Client: The target is Keratin-associated protein 16-1-like isoform X1, from Galleria mellonella.

Target sequence: MLFLFYLLFNFQMFNSGFSQCTSSGEPSCSRDNEVFVNCKVECPDSYCPVDDSRGIIACDPPYPCPPGCVCKYTHRRKSLTDLQCIEPQDCPPVNCTRPNEVWCSCPSPCLAEGCADVNNQPTTCNTLIKPVCNPRCVCMDGYFRDDRDICVPAEDCPDAQT

Starting antibody Fv, numbered sequentially along each chain: VH: EVQLQQSGAELVRPGASVKLSCTTSGFTFTIQFIHWVKQRPEQGLEWIGRLNLRDNSIKYDPKFQGKATITVDTSSNTAYLHLSSLTSEDTAVYYCDGDNGLMDEYYWGPGTSVTVSS VL: DIVMTQSPSSLTVTTGEKVTMTCKSSQSLLPKKMKTNYLTWYQQKPGQSPKLLIYWASTRYSGVPDRFTGSGSGTDFTLSISGVQAEDLAVYYCQNIRYKPYTFGAGTKLELK

Here is the predicted structure of the unmutated complex.
Amino acid sequence: MLFLFYLLFNFQMFNSGFSQCTSSGEPSCSRDNEVFVNCKVECPDSYCPVDDSRGIIACDPPYPCPPGCVCKYTHRRKSLTDLQCIEPQDCPPVNCTRPNEVWCSCPSPCLAEGCADVNNQPTTCNTLIKPVCNPRCVCMDGYFRDDRDICVPAEDCPDAQT
Amino acid sequence: EVQLQQSGAELVRPGASVKLSCTTSGFTFTIQFIHWVKQRPEQGLEWIGRLNLRDNSIKYDPKFQGKATITVDTSSNTAYLHLSSLTSEDTAVYYCDGDNGLMDEYYWGPGTSVTVSS
Amino acid sequence: DIVMTQSPSSLTVTTGEKVTMTCKSSQSLLPKKMKTNYLTWYQQKPGQSPKLLIYWASTRYSGVPDRFTGSGSGTDFTLSISGVQAEDLAVYYCQNIRYKPYTFGAGTKLELK
């Protein structure tokens, strides 16, 4: 009895390197709907829109990327000063300053806004999973983007004149 | 401050190829389109094509198809103009210019001189 | 392709004069329902890159002096300079921005006497 206990105790002491493989705890994030990632990259689309700009926003993440907390992929940070992770359809509306545009909190993923799509508008939009909303300014009904991304009536599309 | 920077002057032989670069420097959230424009000595401006930075779509003037190829490296915010099978008619200054789609923010690069000489 | 025809090809004027130059497109740059003309004017001084002067036919770009006025609609456009100054010596180009290819006019060269 005592000999077996001694062998078991010494075996566990000799294998203490194996027990140090056990994680002592995982990093946690303080905000709801955040997740810890080993490579934190936050680009402009990680946030709610701040204006109706359609230009590329420079995304120059650090290299190598540090670990940290990000919103889970179904959420965005509300702003640079309010880092709460919210659902994208709940992003504050942006003033749509471009002609013939309106704010849409959850545009259809099948939305075809281009002048090339005037005659190819989908009647239904079938997806296998519910897509994440991409809130933005979209063309009003009956308007389509010309080659400069300006929303024009279908009859003003450049291709409509040929 | 938004600036467009272009690669340095090129002296090349007929039949060669050249690759010109256009890089946005500084903070640029408003540039949506990059255009390439050719200006031969004593001649006017010719639009070659444009890159839409939002969706990476490219459109060309048909007379430059086969001569010019526009590409982009979005990780470096750099657009490229590749000119192939160079002739003396390709001797020109090549500008890139960027605009926000509404034209109320608009920037020209300094131009790149390309000289094709035998 | 849309042909952009500028006239005259050159102007020689004295400082303080009013000058007018024209740009004519082979197709209308005014859409049927939209009220915005898809035309730009550029200024290119010797040895410099072009600069945007007027967009949407009549809107001055930021920092452009009030002496520059863009006007016209459809196929006929005009750039006027009231009280020409020495710094206005340049070639002036119009450009179609509605139909690809986005063609330029041949330019109007402004010179002082």

Consultant: All structures and binding outcomes here are a model's predictions, not measurements.

Client: What happens with light-chain K33->E + K100->S?

Consultant: Light-chain K33 forms a salt bridge with target E155, touches P153 and has a backbone hydrogen bond to D156. Light-chain K100 pairs with target D147. The mutant ranks far worse, and the model cannot place it reliably. Removing two positive charges and adding a negative one probably suits this acidic surface poorly, though neither edit can be blamed alone.

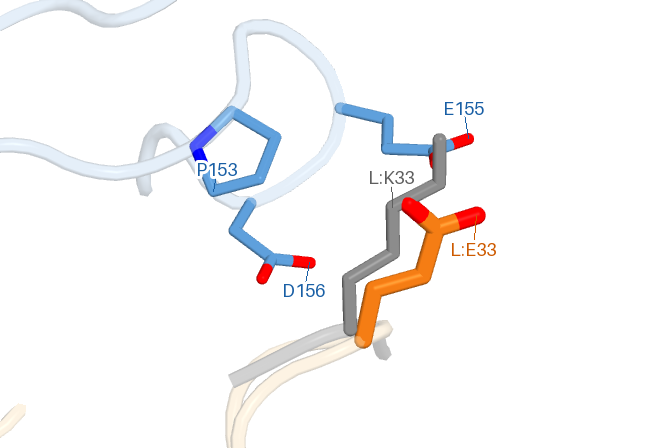
Light-chain K33->E overlaid on the baseline pose near target P153, E155 and D156, with the old side chain gray, the new orange and the target blue. These views use one predicted model apiece and draw its polar contacts as dashes; the text follows the consensus of the predictions, so the two can differ.

Client: And heavy-chain G101->Y?

Consultant: This CDR-H3 glycine hydrogen-bonds through its backbone to target R148. The edit is predicted to weaken binding greatly. No dependable pose emerges; the loop may need glycine's small size or flexibility.

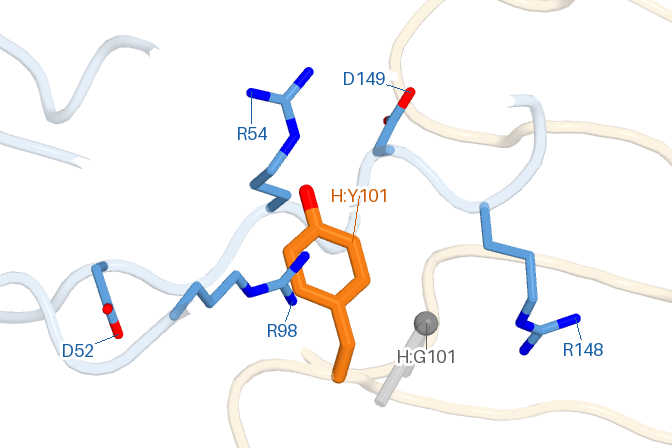
Heavy-chain G101->Y overlaid on the baseline pose near target R98, R148 and D149.

Client: What about heavy-chain Q32->Y?

Consultant: The glutamine, in CDR-H1, lies against target R54 and hydrogen-bonds to R98 and D149. This mutant ranks better and becomes the baseline. Tyrosine gives up the bond to target R98, keeps one to D149, and contacts R54, G55, I56 and D149. Its broad ring probably covers the target loop more fully.

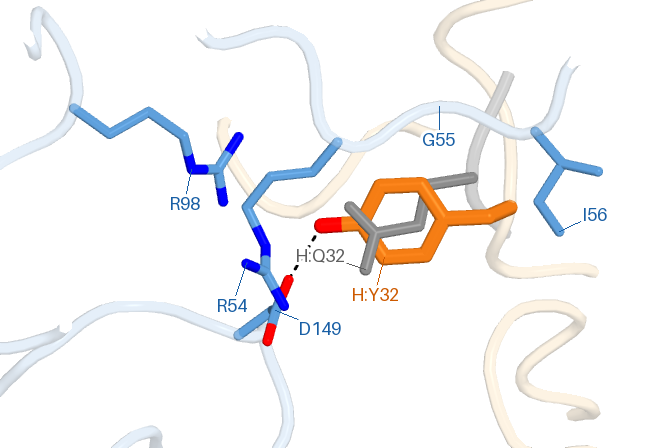
Heavy-chain Q32->Y with target R54, G55, I56, R98 and D149.

Client: How does light-chain K32->H fare?

Consultant: That CDR-L1 lysine makes a backbone hydrogen bond to target D156. By the model, the mutant is far less likely to bind, and its placement is uncertain. Histidine could offer the same backbone bond, so the contacts do not explain this.

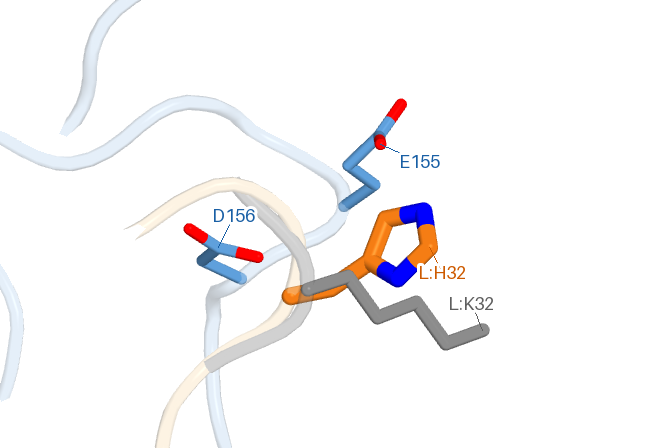
Light-chain K32->H overlaid on the baseline pose near target E155 and D156.

Client: And its neighbor, light-chain P31->A?

Consultant: The proline rests against target D156. The mutant ranks about the same, so the baseline keeps proline. Alanine still reaches that aspartate, suggesting the ring is dispensable. Elsewhere, heavy-chain T74 gains contact with target A58, while heavy-chain Y32 loses its packing against target D149.

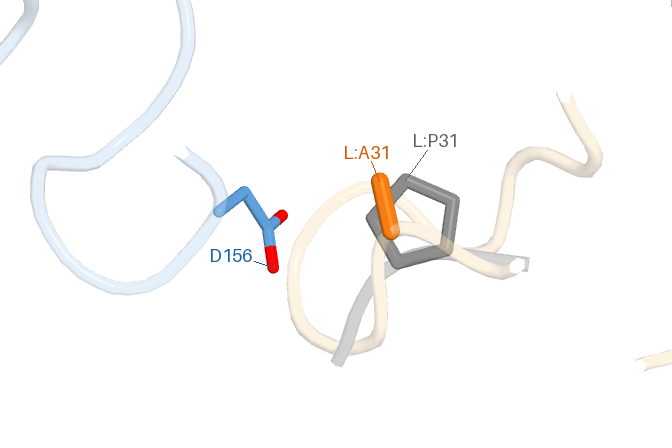
Light-chain P31->A beside target D156.

Client: What does light-chain Y102->V do?

Consultant: This CDR-L3 tyrosine hydrogen-bonds to target D147. The edit is expected to hurt badly, and the model finds no convincing arrangement. Valine is short and has no hydroxyl, so losing that bond is a plausible cause.

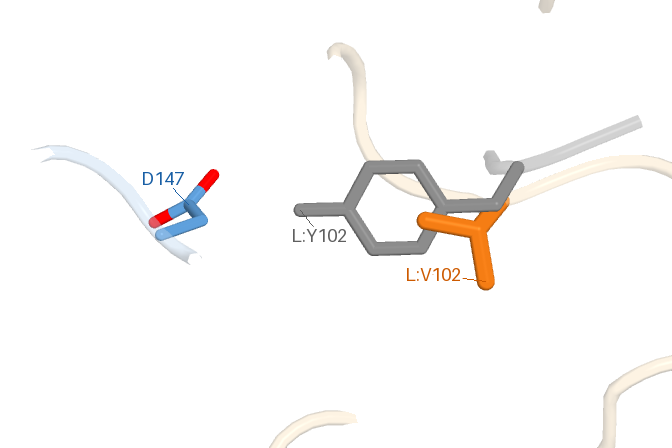
Light-chain Y102->V with target D147.

Client: How about heavy-chain M103->H?

Consultant: The methionine, in CDR-H3, lies against target R148. The mutant ranks far worse. Histidine exchanges that packing for a hydrogen bond to the same arginine, which suggests a flexible, nonpolar contact is worth more here than an added polar bond.

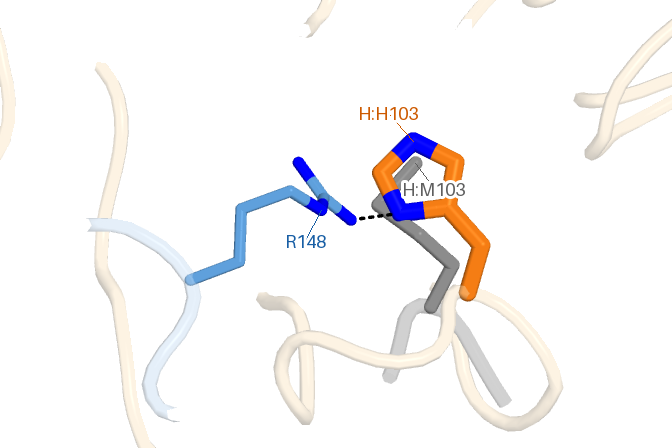
Heavy-chain M103->H beside target R148.

Client: What of light-chain K33->Y?

Consultant: This is the CDR-L1 lysine that meets target P153, E155 and D156. Tyrosine is predicted to impair binding severely, leaving no trustworthy pose. Like the glutamate earlier, it cannot form a salt bridge with target E155, so the positive charge probably matters.

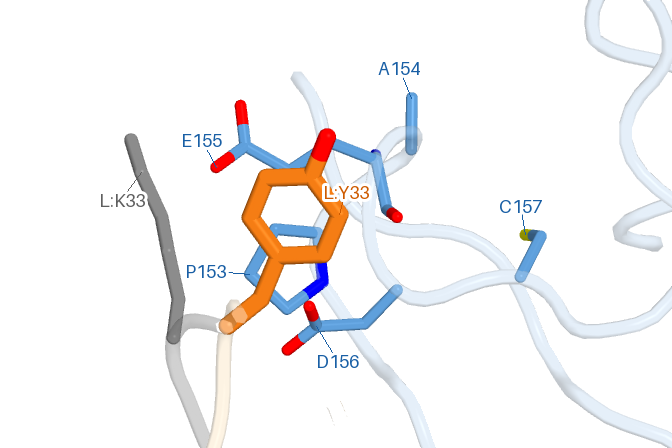
Light-chain K33->Y overlaid on the baseline pose near target P153, E155 and D156.

Client: And heavy-chain N52->K?

Consultant: The asparagine, in CDR-H2, makes no consistent contact with the target. Lysine is predicted to strengthen binding and joins the baseline. It forms a salt bridge with target D149, which apparently outweighs sitting near the positive target R54. Heavy-chain Y32 also gains packing against target S53 and loses it against D149.

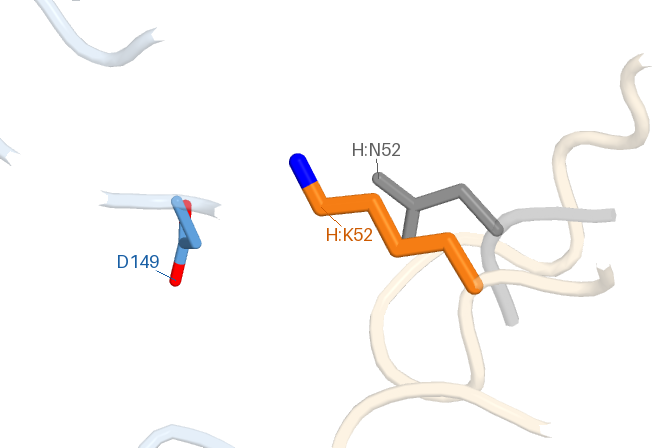
Heavy-chain N52->K with target D149.

Client: What happens with heavy-chain N100->Y?

Consultant: This CDR-H3 asparagine has a backbone hydrogen bond to target R98. The mutant ranks far worse. That bond survives, but heavy-chain Y32 loses its hold on target S53 and R54. Heavy-chain R54 gains a salt bridge to target D149 while nearing the like-charged R145, and heavy-chain F33 meets target D147. The added bulk may shift the surrounding interface unfavorably.

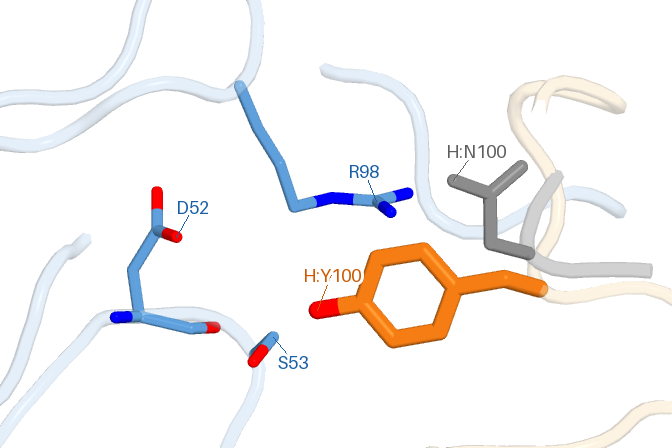
Heavy-chain N100->Y near target D52, S53 and R98.

Client: How does heavy-chain M103->W compare?

Consultant: Again the methionine's partner is target R148. Tryptophan is expected to hurt. It preserves that contact, and light-chain M34 gains packing against target D156, so the contacts give no clear explanation. Given the histidine result, a rigid ring may fit less well than a pliable chain.

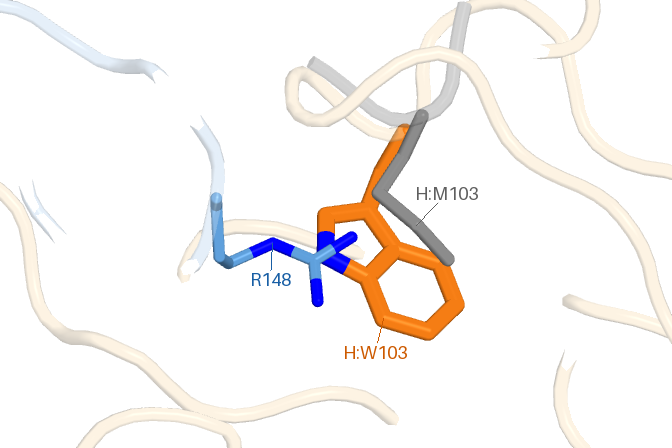
Heavy-chain M103->W beside target R148.

Client: What about heavy-chain Y32->D + G101->M?

Consultant: The tyrosine now touches target S53, R54, G55 and R98 and hydrogen-bonds to the R54 backbone. The glycine bonds to target R148. This mutant is much less likely to bind, by the model, and has no reliable pose. Losing the ring, crowding the glycine's site, or both could be responsible.

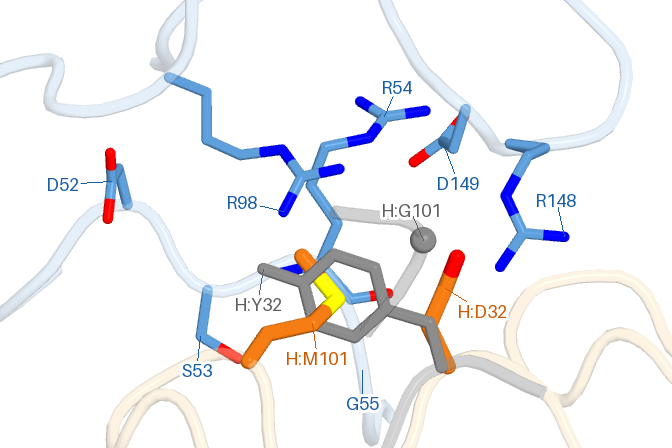
Heavy-chain Y32->D + G101->M overlaid on the baseline pose near target S53, R54, R98 and R148.

Client: And heavy-chain G101->H alone?

Consultant: The glycine's contact is still its backbone bond to target R148. Histidine is predicted to weaken binding sharply, with no settled placement. Every replacement here adds a sizable side chain, so limited room or a backbone shape favoring glycine would fit them all.

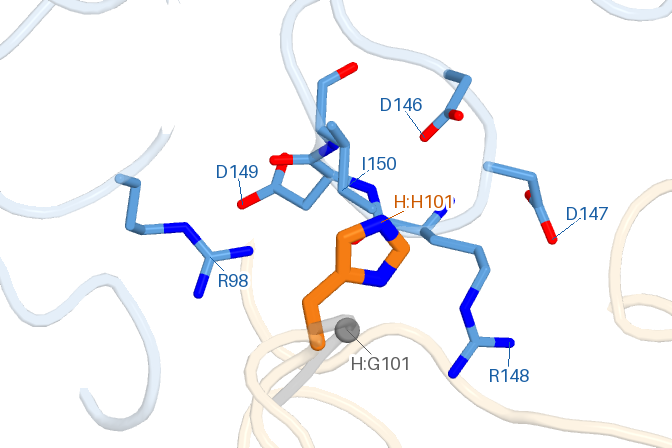
Heavy-chain G101->H overlaid on the baseline pose near target R98, D147, R148 and D149.

Client: What does heavy-chain F29->T + H35->Q do?

Consultant: Both are in CDR-H1. The phenylalanine only grazes target S53 and I56, and the histidine has no lasting target contact. The mutant ranks better, so both edits enter the baseline. Threonine just brushes target S53, and glutamine has no regular partner on the target. However, heavy-chain F27 now lies against target I56, with a hydrogen bond between their backbones.

Heavy-chain R54 no longer sits charge to charge with target R54, though heavy-chain R50 nears target R148. Heavy-chain Y32 loses its bond to target R54, and light-chain Y38 its packing against target R148. The loop may settle more favorably overall, but neither edit can be credited alone.

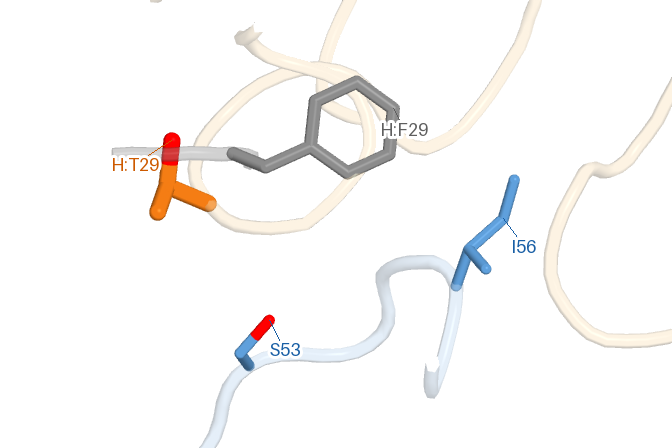
Heavy-chain F29->T near target S53 and I56.

Client: How about heavy-chain F33->I + light-chain Y38->H?

Consultant: The CDR-H1 phenylalanine presses against target R148 and D149, and the CDR-L1 tyrosine hydrogen-bonds to target D146. The pair is predicted to impair binding greatly. Isoleucine retains only target R148, and histidine makes no stable contact. Heavy-chain F27 also loses target I56, and heavy-chain Y32 loses target G55. New contacts, including a salt bridge from heavy-chain R50 to target D147, apparently cannot compensate. The smaller side chains may lack the necessary reach, though their effects cannot be separated.

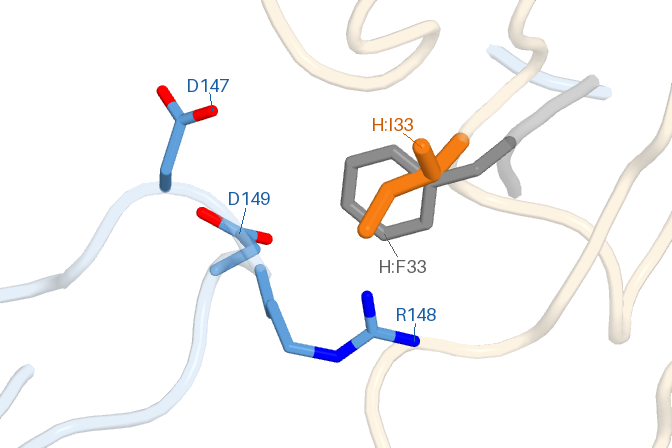
Heavy-chain F33->I with target D147, R148 and D149.

Client: Which design is best overall?

Consultant: The one carrying heavy-chain F29->T + Q32->Y + H35->Q + N52->K, with the light chain unchanged. It ranks far better than the start, and the model is confident of its interface.

Final design: VH: EVQLQQSGAELVRPGASVKLSCTTSGFTTTIYFIQWVKQRPEQGLEWIGRLKLRDNSIKYDPKFQGKATITVDTSSNTAYLHLSSLTSEDTAVYYCDGDNGLMDEYYWGPGTSVTVSS VL: DIVMTQSPSSLTVTTGEKVTMTCKSSQSLLPKKMKTNYLTWYQQKPGQSPKLLIYWASTRYSGVPDRFTGSGSGTDFTLSISGVQAEDLAVYYCQNIRYKPYTFGAGTKLELK

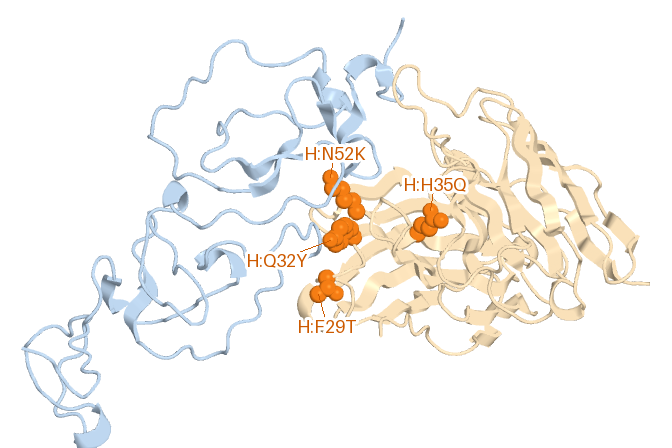
The final complex, with the target pale blue, the binder pale orange and side chains that differ from the start as orange spheres.

Client: So what does this target want from a binder?

Consultant: The predictions favor lysines and tyrosines facing its acidic residues. Light-chain K33 and heavy-chain K52 form salt bridges with target E155 and D149, respectively. Light-chain Y102 hydrogen-bonds to target D147, and light-chain Y38, changed only in a pair, to target D146.

Around target R148, they favor tiny glycine at heavy-chain 101 and flexible methionine at 103, alongside heavy-chain D99's salt bridge and heavy-chain F33's ring. Along target S53 to I56, they favor tyrosine at heavy-chain 32, and heavy-chain T29 with Q35, a pair that may help indirectly.

They argue against rings at heavy-chain 100, 101 or 103, against histidine at light-chain 32, and against giving up the charge at light-chain 33 or the tyrosine at light-chain 102. Light-chain 31 appears to tolerate alanine, without a predicted gain.